Interviewer: The target is the trifolitoxin immunity protein: MVGFEGAPRVVGDGFEEHDREVLTYTDGKVINPAPWSDEAIWKLGDLIRRLHEATATFRPPPDAVWRGWFGRSIGKADIICHCDAAPWNVISRHGNPVALIDWEAAGPVDRLTELAMIAWNNAQLYDDDVAERNRLPDIESRMRQVRLFAEGYCLAAPERHRLGYRIIEFAAESAANEVIEQGITPKTEHAPRVWGIAWQTRSVAWLLRNRSALERALV

The starting minibinder is: PEEMLRLAEGLQTDEAQRLFRELVALALAGSPERDAKIEEVAEVLARNPSQKRSFFIMAQPAIIELEEDPDDPENRKLVEMLERLGEAVQRQR

A model of the two together, with the target as the first chain:
């Protein structure tokens, strides 16, 4: 991504991460997924907007090959971007986001779908059990952070109205993808690892129960 | 501790669970083999983005609970191990 400070350099047909020594200089300790401050999540929105602006003119070679990722089928891909900007992939300086790492999932994505994934995981819109165990802020605070993320991105009102549903859609598809990745079918006699499916499925139900609050935050 | 059992049970493969349980034991024992085991576990966790996500989602609450008693030497060992493991996972290619 040429012209974007927080991204790796484009080399040939792909991407190359920044030197990790440089990326870790300003960050004393990163404990993920710690909640962002309100200032920081607004700045994450701004960072992602600048990234999306930089990628808007990127045109990959016609024979480019992208890692498979379930999110590419949600909506209509209109940019090439990171696709995995969860908290553990965000480099911070003084508690504020400055760069992304782990570009292995990078590729075609619907811009609103990427925003939905980022909002879901960075405002940590998770089921009450996960929220309690992580000592997350209350629902009002986390919904405020969704609004702050959208504001930092400068997301226009029509897209803000659609973002809430896209967050729910992404979380549901993520849970379904976990079932597929674990190889669970009607013939499976023993599901070996259910928590990954459970916390995501329960978070979808949580989002649906709190849909009005999410929609209000995105007005 | 109970936090480590819950974390292990959230990992997606028998290999990841076994290696993580071995790592917990080495960390509590103060073993010189801990750091090599950290790298081994990190490689396994980083192979699958869903498993990587599950680890980070569960490790943070474990650290929070352990840090409620920061003077407990076992808690300090486990927090250090989890933090080093998280760093190692981020370093994996």
């Amino acid at each position: 991504m040429v012209g974007f400070e927080g991204a790796p350099r484009v080399v040939g047909d792909g991407f190359e991460e920044h030197d990790r020594e440089v990326l870790t200089y300003t960050d004393g300790k990163v404990i993920n997924p710690a909640p962002w401050s309100d200032e920081a999540i607004w700045k994450l929105g701004d960072l992602i907007r600048r990234l999306h602006e930089a990628t808007a003119t990127f045109r990959p070679p016609p024979d480019a090959v992208w890692r498979g990722w379930f999110g590419r089928s949600i909506g209509k891909a209109d940019i090439i971007c990171h696709c995995d900007a969860a908290p553990w992939n965000v480099i911070s300086r003084h508690g504020n986001p400055v760069a992304l790492i782990d570009w292995e999932a990078a590729g075609p994505v619907d811009r609103l779908t990427e925003l939905a994934m980022i909002a879901w995981n960075n405002a940590q819109l998770y089921d009450d059990d996960v929220a309690e165990r992580n000592r997350l802020p209350d629902i009002e605070s986390r919904m405020r952070q969704v609004r702050l993320f959208a504001e930092g991105y400068c997301l226009a009102a029509p897209e803000r109205h659609r973002l809430g549903y896209r967050i729910i859609e992404f979380a549901a598809e993520s849970a379904a993808n976990e079932v597929i990745e674990q190889g669970i079918t009607p013939k499976t006699e023993h599901a070996p690892r259910v928590w990954g499916i459970a916390w995501q499925t329960r978070s979808v139900a949580w989002l649906l129960r709190n849909r009005s609050a999410l929609e209000r935050a995105l007005v | 501790p109970e936090e480590m059992l819950r974390l292990a049970e959230g990992l997606q493969t028998d290999e990841a669970q076994r290696l993580f349980r071995e790592l917990v034991a080495l960390a509590l024992a103060g073993s010189p083999e801990r750091d090599a085991k950290i790298e081994e576990v990190a490689e396994v966790l980083a192979r699958n983005p869903s498993q990587k996500r599950s680890f980070f989602i569960m490790a943070q609450p474990a650290i929070i609970e352990l840090e409620e008693d920061p003077d407990d030497p076992e808690n300090r060992k486990l927090v250090e191990m989890l933090e080093r493991l998280g760093e190692a996972v981020q370093r994996q290619r």

Designer: All structures and binding effects here are computed predictions, not experimental findings.

Interviewer: What is the net effect on binding of the binder replacements D14E and A46T?

Designer: None is predicted, so the start remains the parent, our best design so far. E14 keeps the charge but trades a salt bridge with target R193 for a glancing contact. T46 just brushes target E104, where alanine had no steady partner.

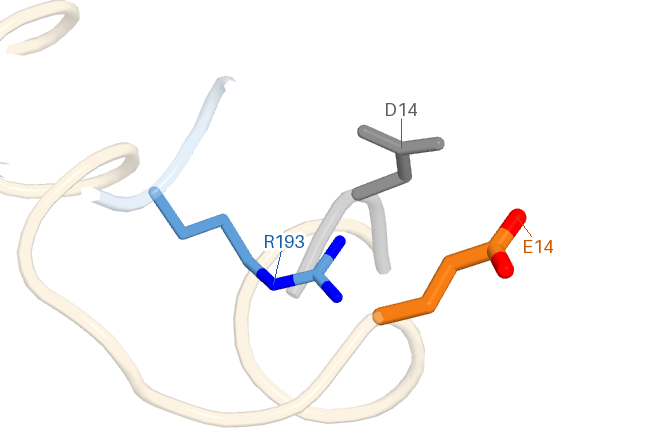
D14E is shown beside target R193, with the old side chain gray, the new one orange and the target blue. Only one of the repeated predictions is pictured each time, with dashes for its possible hydrogen bonds; the description keeps to bonds found in a majority of the models.

Interviewer: Would P61M with E83K make a stronger or weaker candidate?

Designer: Stronger, the predictions say, and both carry forward. Binder P61 rests against target R133 and N134, while M61 lies against V130 and R133. E83K gives up a salt bridge to target K29. Flexible methionine may suit the binder's fourth helix better than proline, but neither replacement can be credited alone.

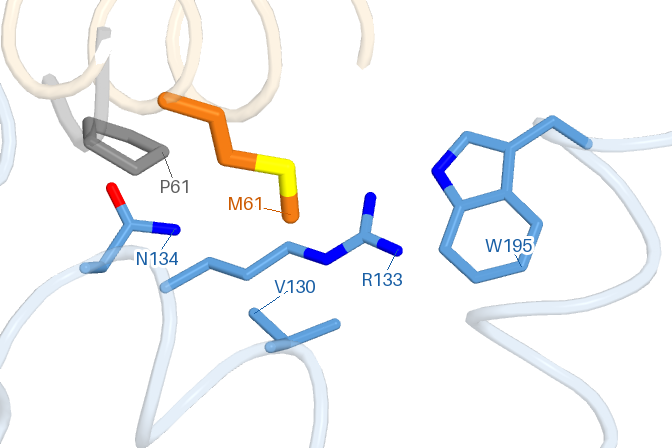
P61M is shown with target V130, R133, N134 and W195.

Interviewer: What's the effect of D14Q with M61V?

Designer: Negative, and heavily so in the prediction. No reliable bound arrangement emerges. Glutamine removes the charge that pairs with target R193, and valine is shorter than the methionine reaching target V130 and R133. Either could be responsible.

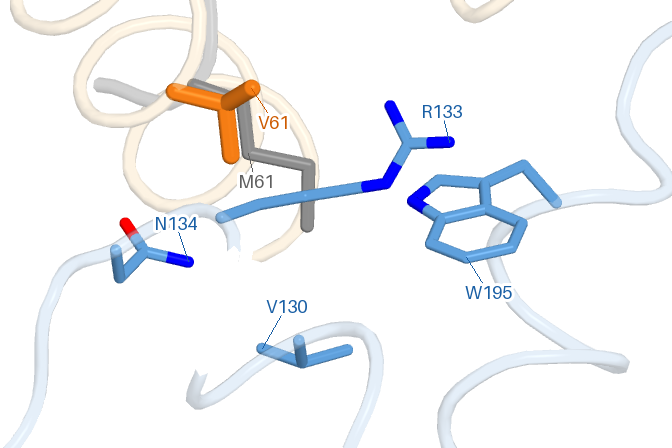
M61V is shown with target V130, R133, N134 and W195.

Interviewer: If the Q60R variant were built, would it beat the parent?

Designer: It is expected to, and it becomes the new parent. Binder Q60 touches target P33 and N134. Arginine keeps those contacts, adds target I31 and A34, and hydrogen-bonds to the backbone of I31 and N134. Its length and hydrogen-donating tip probably suit these backbone carbonyls.

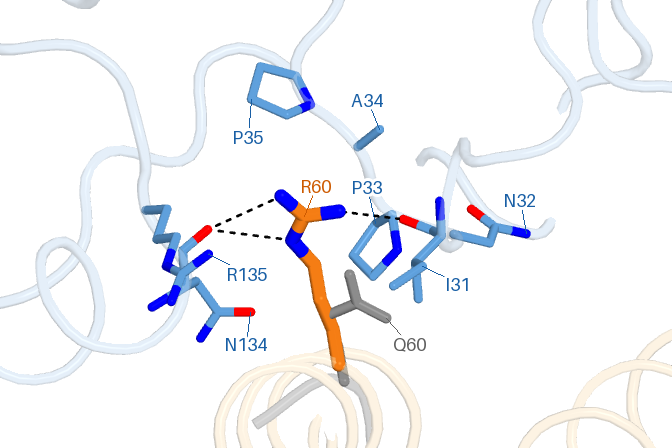
Q60R is shown with target I31 through P35, N134 and R135.

Interviewer: Sort F56I with R60L: stronger binder, weaker binder or no change?

Designer: A much weaker binder, as modelled. It cannot be placed on the target with confidence. In the parent, F56 leans on target W88 and R60 bonds to the target backbone. Losing the aromatic ring, the hydrogen bonds or both could explain it.

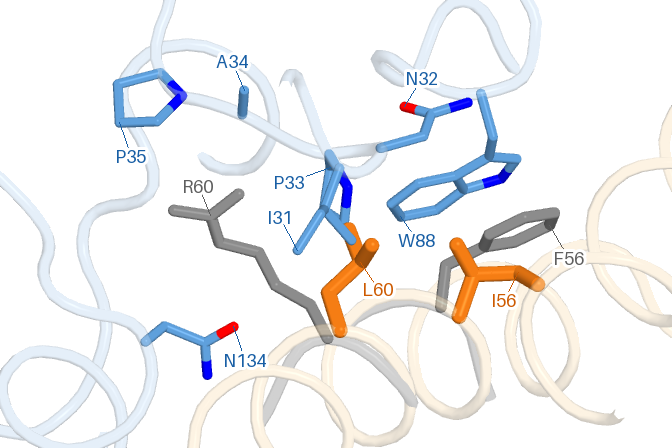
R60L and F56I are overlaid on the parent's pose near target I31 through P35, W88 and N134.

Interviewer: Does L11F reduce affinity?

Designer: No, predicted affinity holds steady, and the parent stays. This binder loop leucine only grazes target R193, and phenylalanine grazes Q182 as well. The ring apparently finds little to grip.

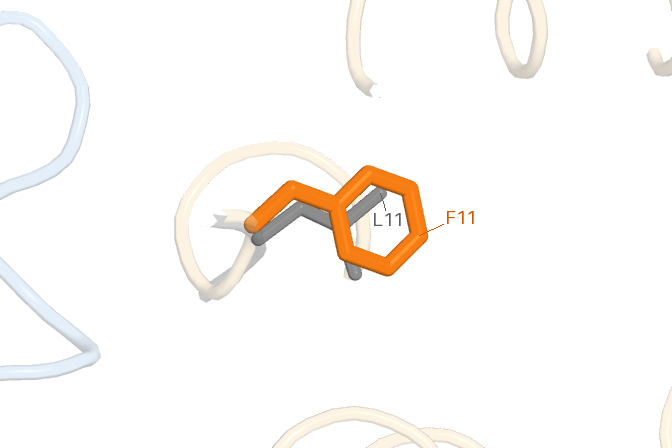
L11F is shown with no target residue near enough to draw.

Interviewer: What is the net effect of R53W?

Designer: A large predicted loss. Binder R53, on the fourth helix, lies against target W88, W120 and W199 and hydrogen-bonds to S174 and Q200. The variant has no dependable pose. I infer that a rigid, bulky tryptophan cannot reproduce arginine's mix of aromatic packing and polar reach.

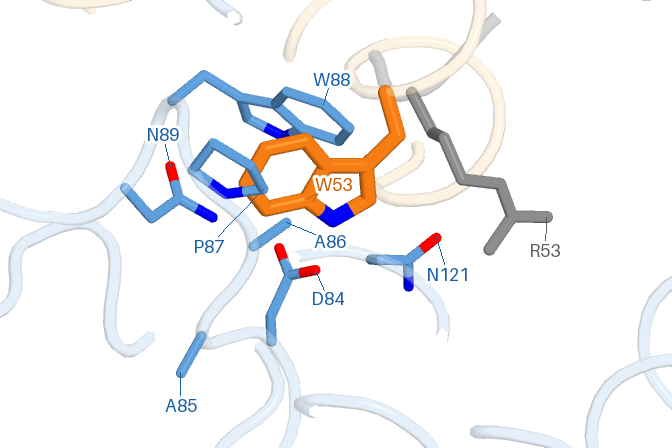
R53W is overlaid on the parent's pose near target D84 through N89 and N121.

Interviewer: Would R60E be a stronger or weaker candidate?

Designer: Far weaker, by prediction. Glutamate retains contact with target N134 but loses the backbone hydrogen bonds and the packing against target I31, P33 and A34. A carboxylate cannot donate hydrogen bonds to carbonyls, which is the likely problem. This round isolates position 60 and points to its importance.

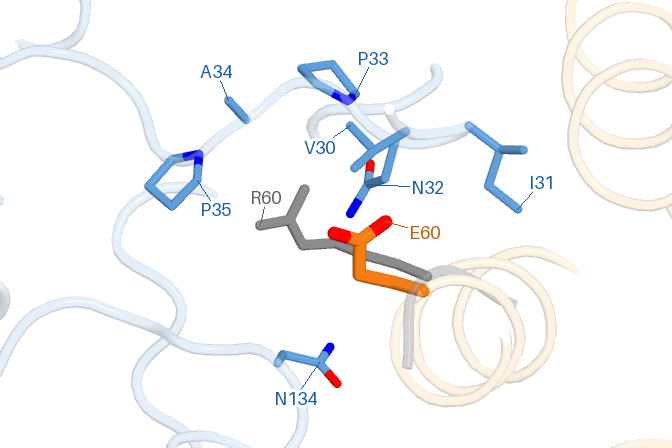
R60E is shown with target V30 through P35 and N134.

Interviewer: What's the effect of N48S?

Designer: Neutral, as computed, so N48 stays. This binder loop residue hydrogen-bonds to target E181, whereas serine only skims E181 and R67. That bond seems dispensable, though new contacts elsewhere, such as binder K52 against target W88, may compensate.

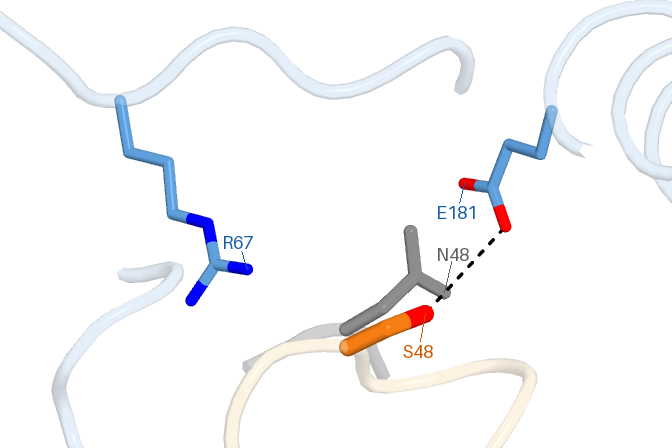
N48S is shown with target R67 and E181.

Interviewer: Suppose S54N were built. Would it outdo the parent?

Designer: Most likely, according to the predictions, and it carries forward. Binder S54, on the fourth helix, hardly reaches target W199. Asparagine hydrogen-bonds to both W199 and E178, while binder K52 settles against target W88. The longer amide, able to donate and accept, plausibly spans a gap that serine cannot.

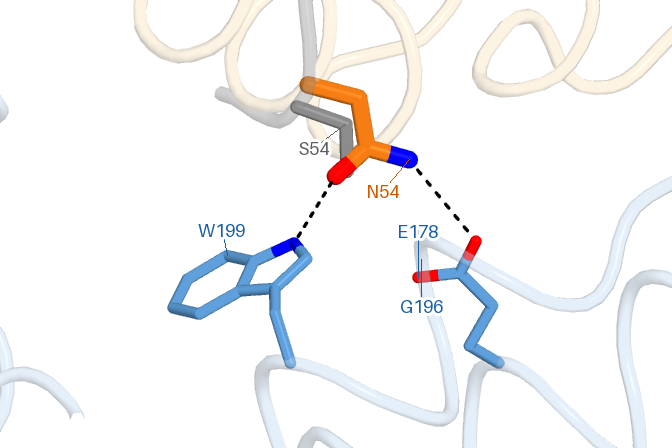
S54N is shown with target E178, G196 and W199.

Interviewer: Where does R6V with A46R belong: stronger, weaker or no change?

Designer: No change is predicted, and neither is kept. Valine removes a positive charge near target R133 but has no lasting contact itself, and R46 only brushes target E104. Both look sensible by charge, yet these positions may be too peripheral to matter.

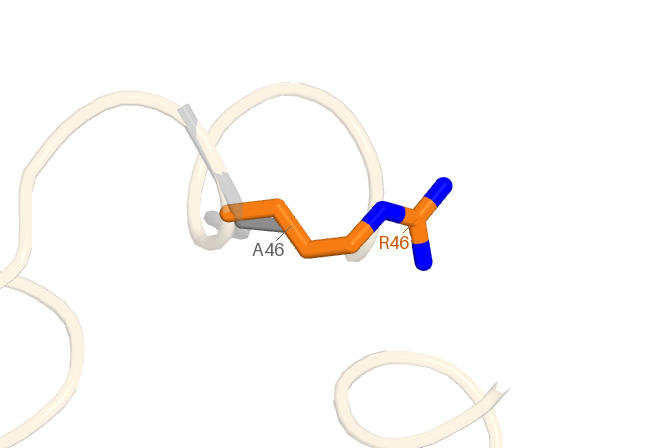
A46R is shown with no target residue within drawing range.

Interviewer: Does Q12L lower affinity?

Designer: No, modelled affinity is about level, so Q12 stays. In the binder's loop it hydrogen-bonds to target E178 and, through its backbone, R193. Leucine merely skirts target P192 and R193, and binder D14 loses its salt bridge. However, binder G10 gains backbone bonds to target V194 and W195, and binder E3 pairs with target R133, perhaps offsetting the losses.

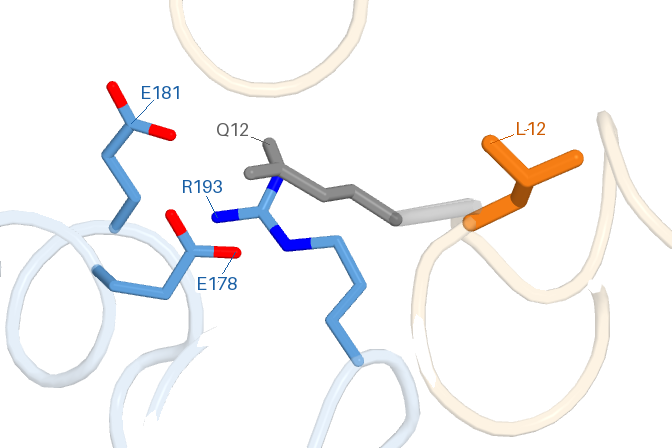
Q12L is shown with target E178, E181 and R193.

Interviewer: What does T13W do to binding overall?

Designer: It brings a large computed loss. Threonine in this binder loop lightly touches target R193, and tryptophan lightly touches E181 too. The contacts don't explain the drop.

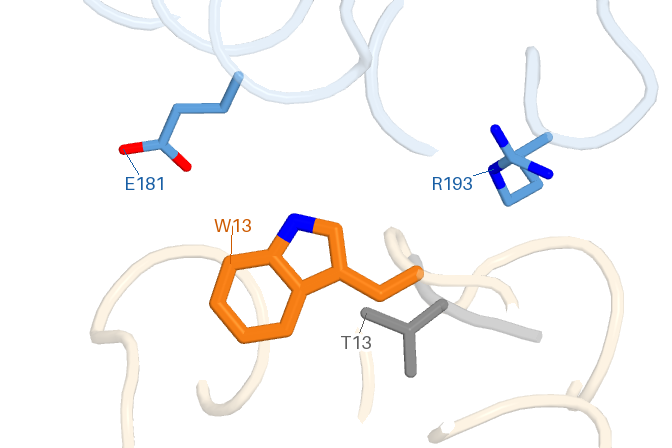
T13W is shown with target E181 and R193.

Interviewer: Is F56D a stronger or weaker candidate?

Designer: Much weaker, the model suggests, with no trustworthy placement on the target. Binder F56 sits against target W88, and a small, charged aspartate is presumably a poor partner for that ring. The earlier isoleucine variant also fits a preference for an aromatic residue, though it carried another replacement.

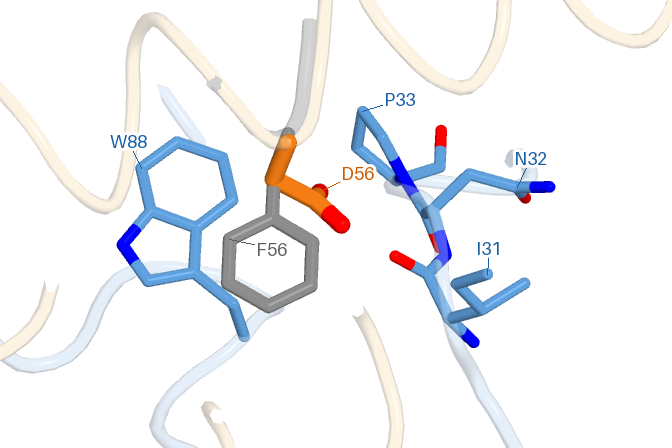
F56D is overlaid on the parent's pose near target I31, N32, P33 and W88.

Interviewer: What's the effect of R60Y with Q90H?

Designer: Negative, by a wide predicted margin, and no convincing complex emerges. Binder R60 lies along target N32 through A34 and bonds to the backbone of N134, while binder Q90 bonds to the backbone of target W88. Losing arginine is suspect, given R60E, but this round cannot separate the replacements.

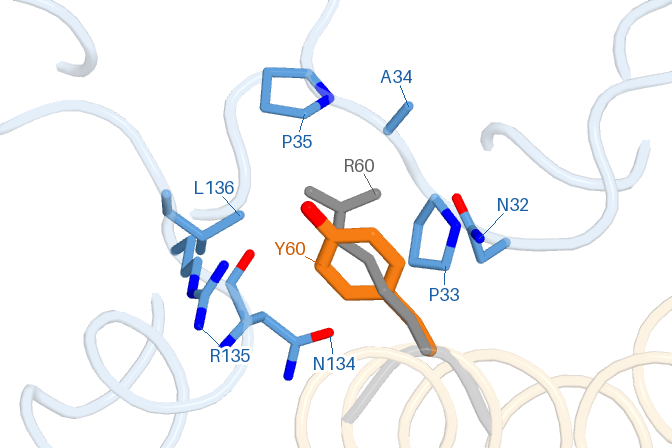
R60Y is overlaid on the parent's pose near target N32 through P35 and N134 through L136.

Interviewer: Which design comes out best?

Designer: The one carrying P61M, E83K, Q60R and S54N. It has a confidently modelled interface and is predicted to bind far better than the start: PEEMLRLAEGLQTDEAQRLFRELVALALAGSPERDAKIEEVAEVLARNPSQKRNFFIMARMAIIELEEDPDDPENRKLVEMLKRLGEAVQRQR

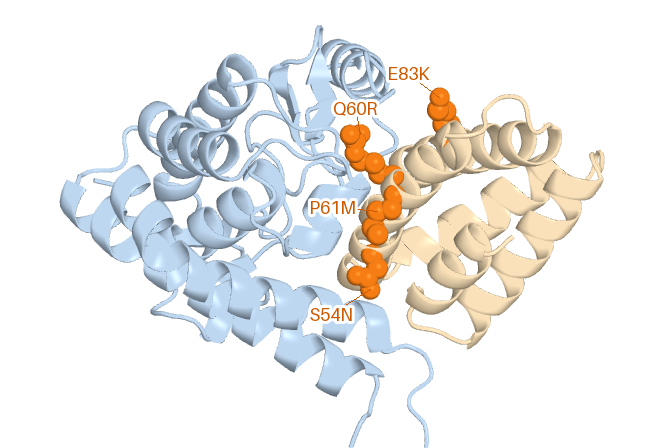
The whole final complex is shown with the target pale blue, the binder pale orange and side chains that differ from the start as orange spheres.

Interviewer: What does this target want from a binder?

Designer: The predictions favor an interface carried by the binder's fourth helix. That means arginine at 53 against target W88 and W199, asparagine at 54 bonding to target E178 and W199, phenylalanine at 56 beside target W88, and arginine at 60 reaching the backbone of target N134. Methionine at 61, against target R133, is favored together with lysine at 83, though their separate contributions are unknown.

They disfavor acidic residues at binder positions 56 and 60, and tryptophan at 13 or 53. Isoleucine at 56, leucine or tyrosine at 60 and valine at 61 also look risky, but appear only in paired replacements. The changes tried at 6, 11, 12, 46 and 48 make little predicted difference, so the priority is side chains on the fourth helix that meet the target's tryptophans and hydrogen-bond to its nearby polar groups.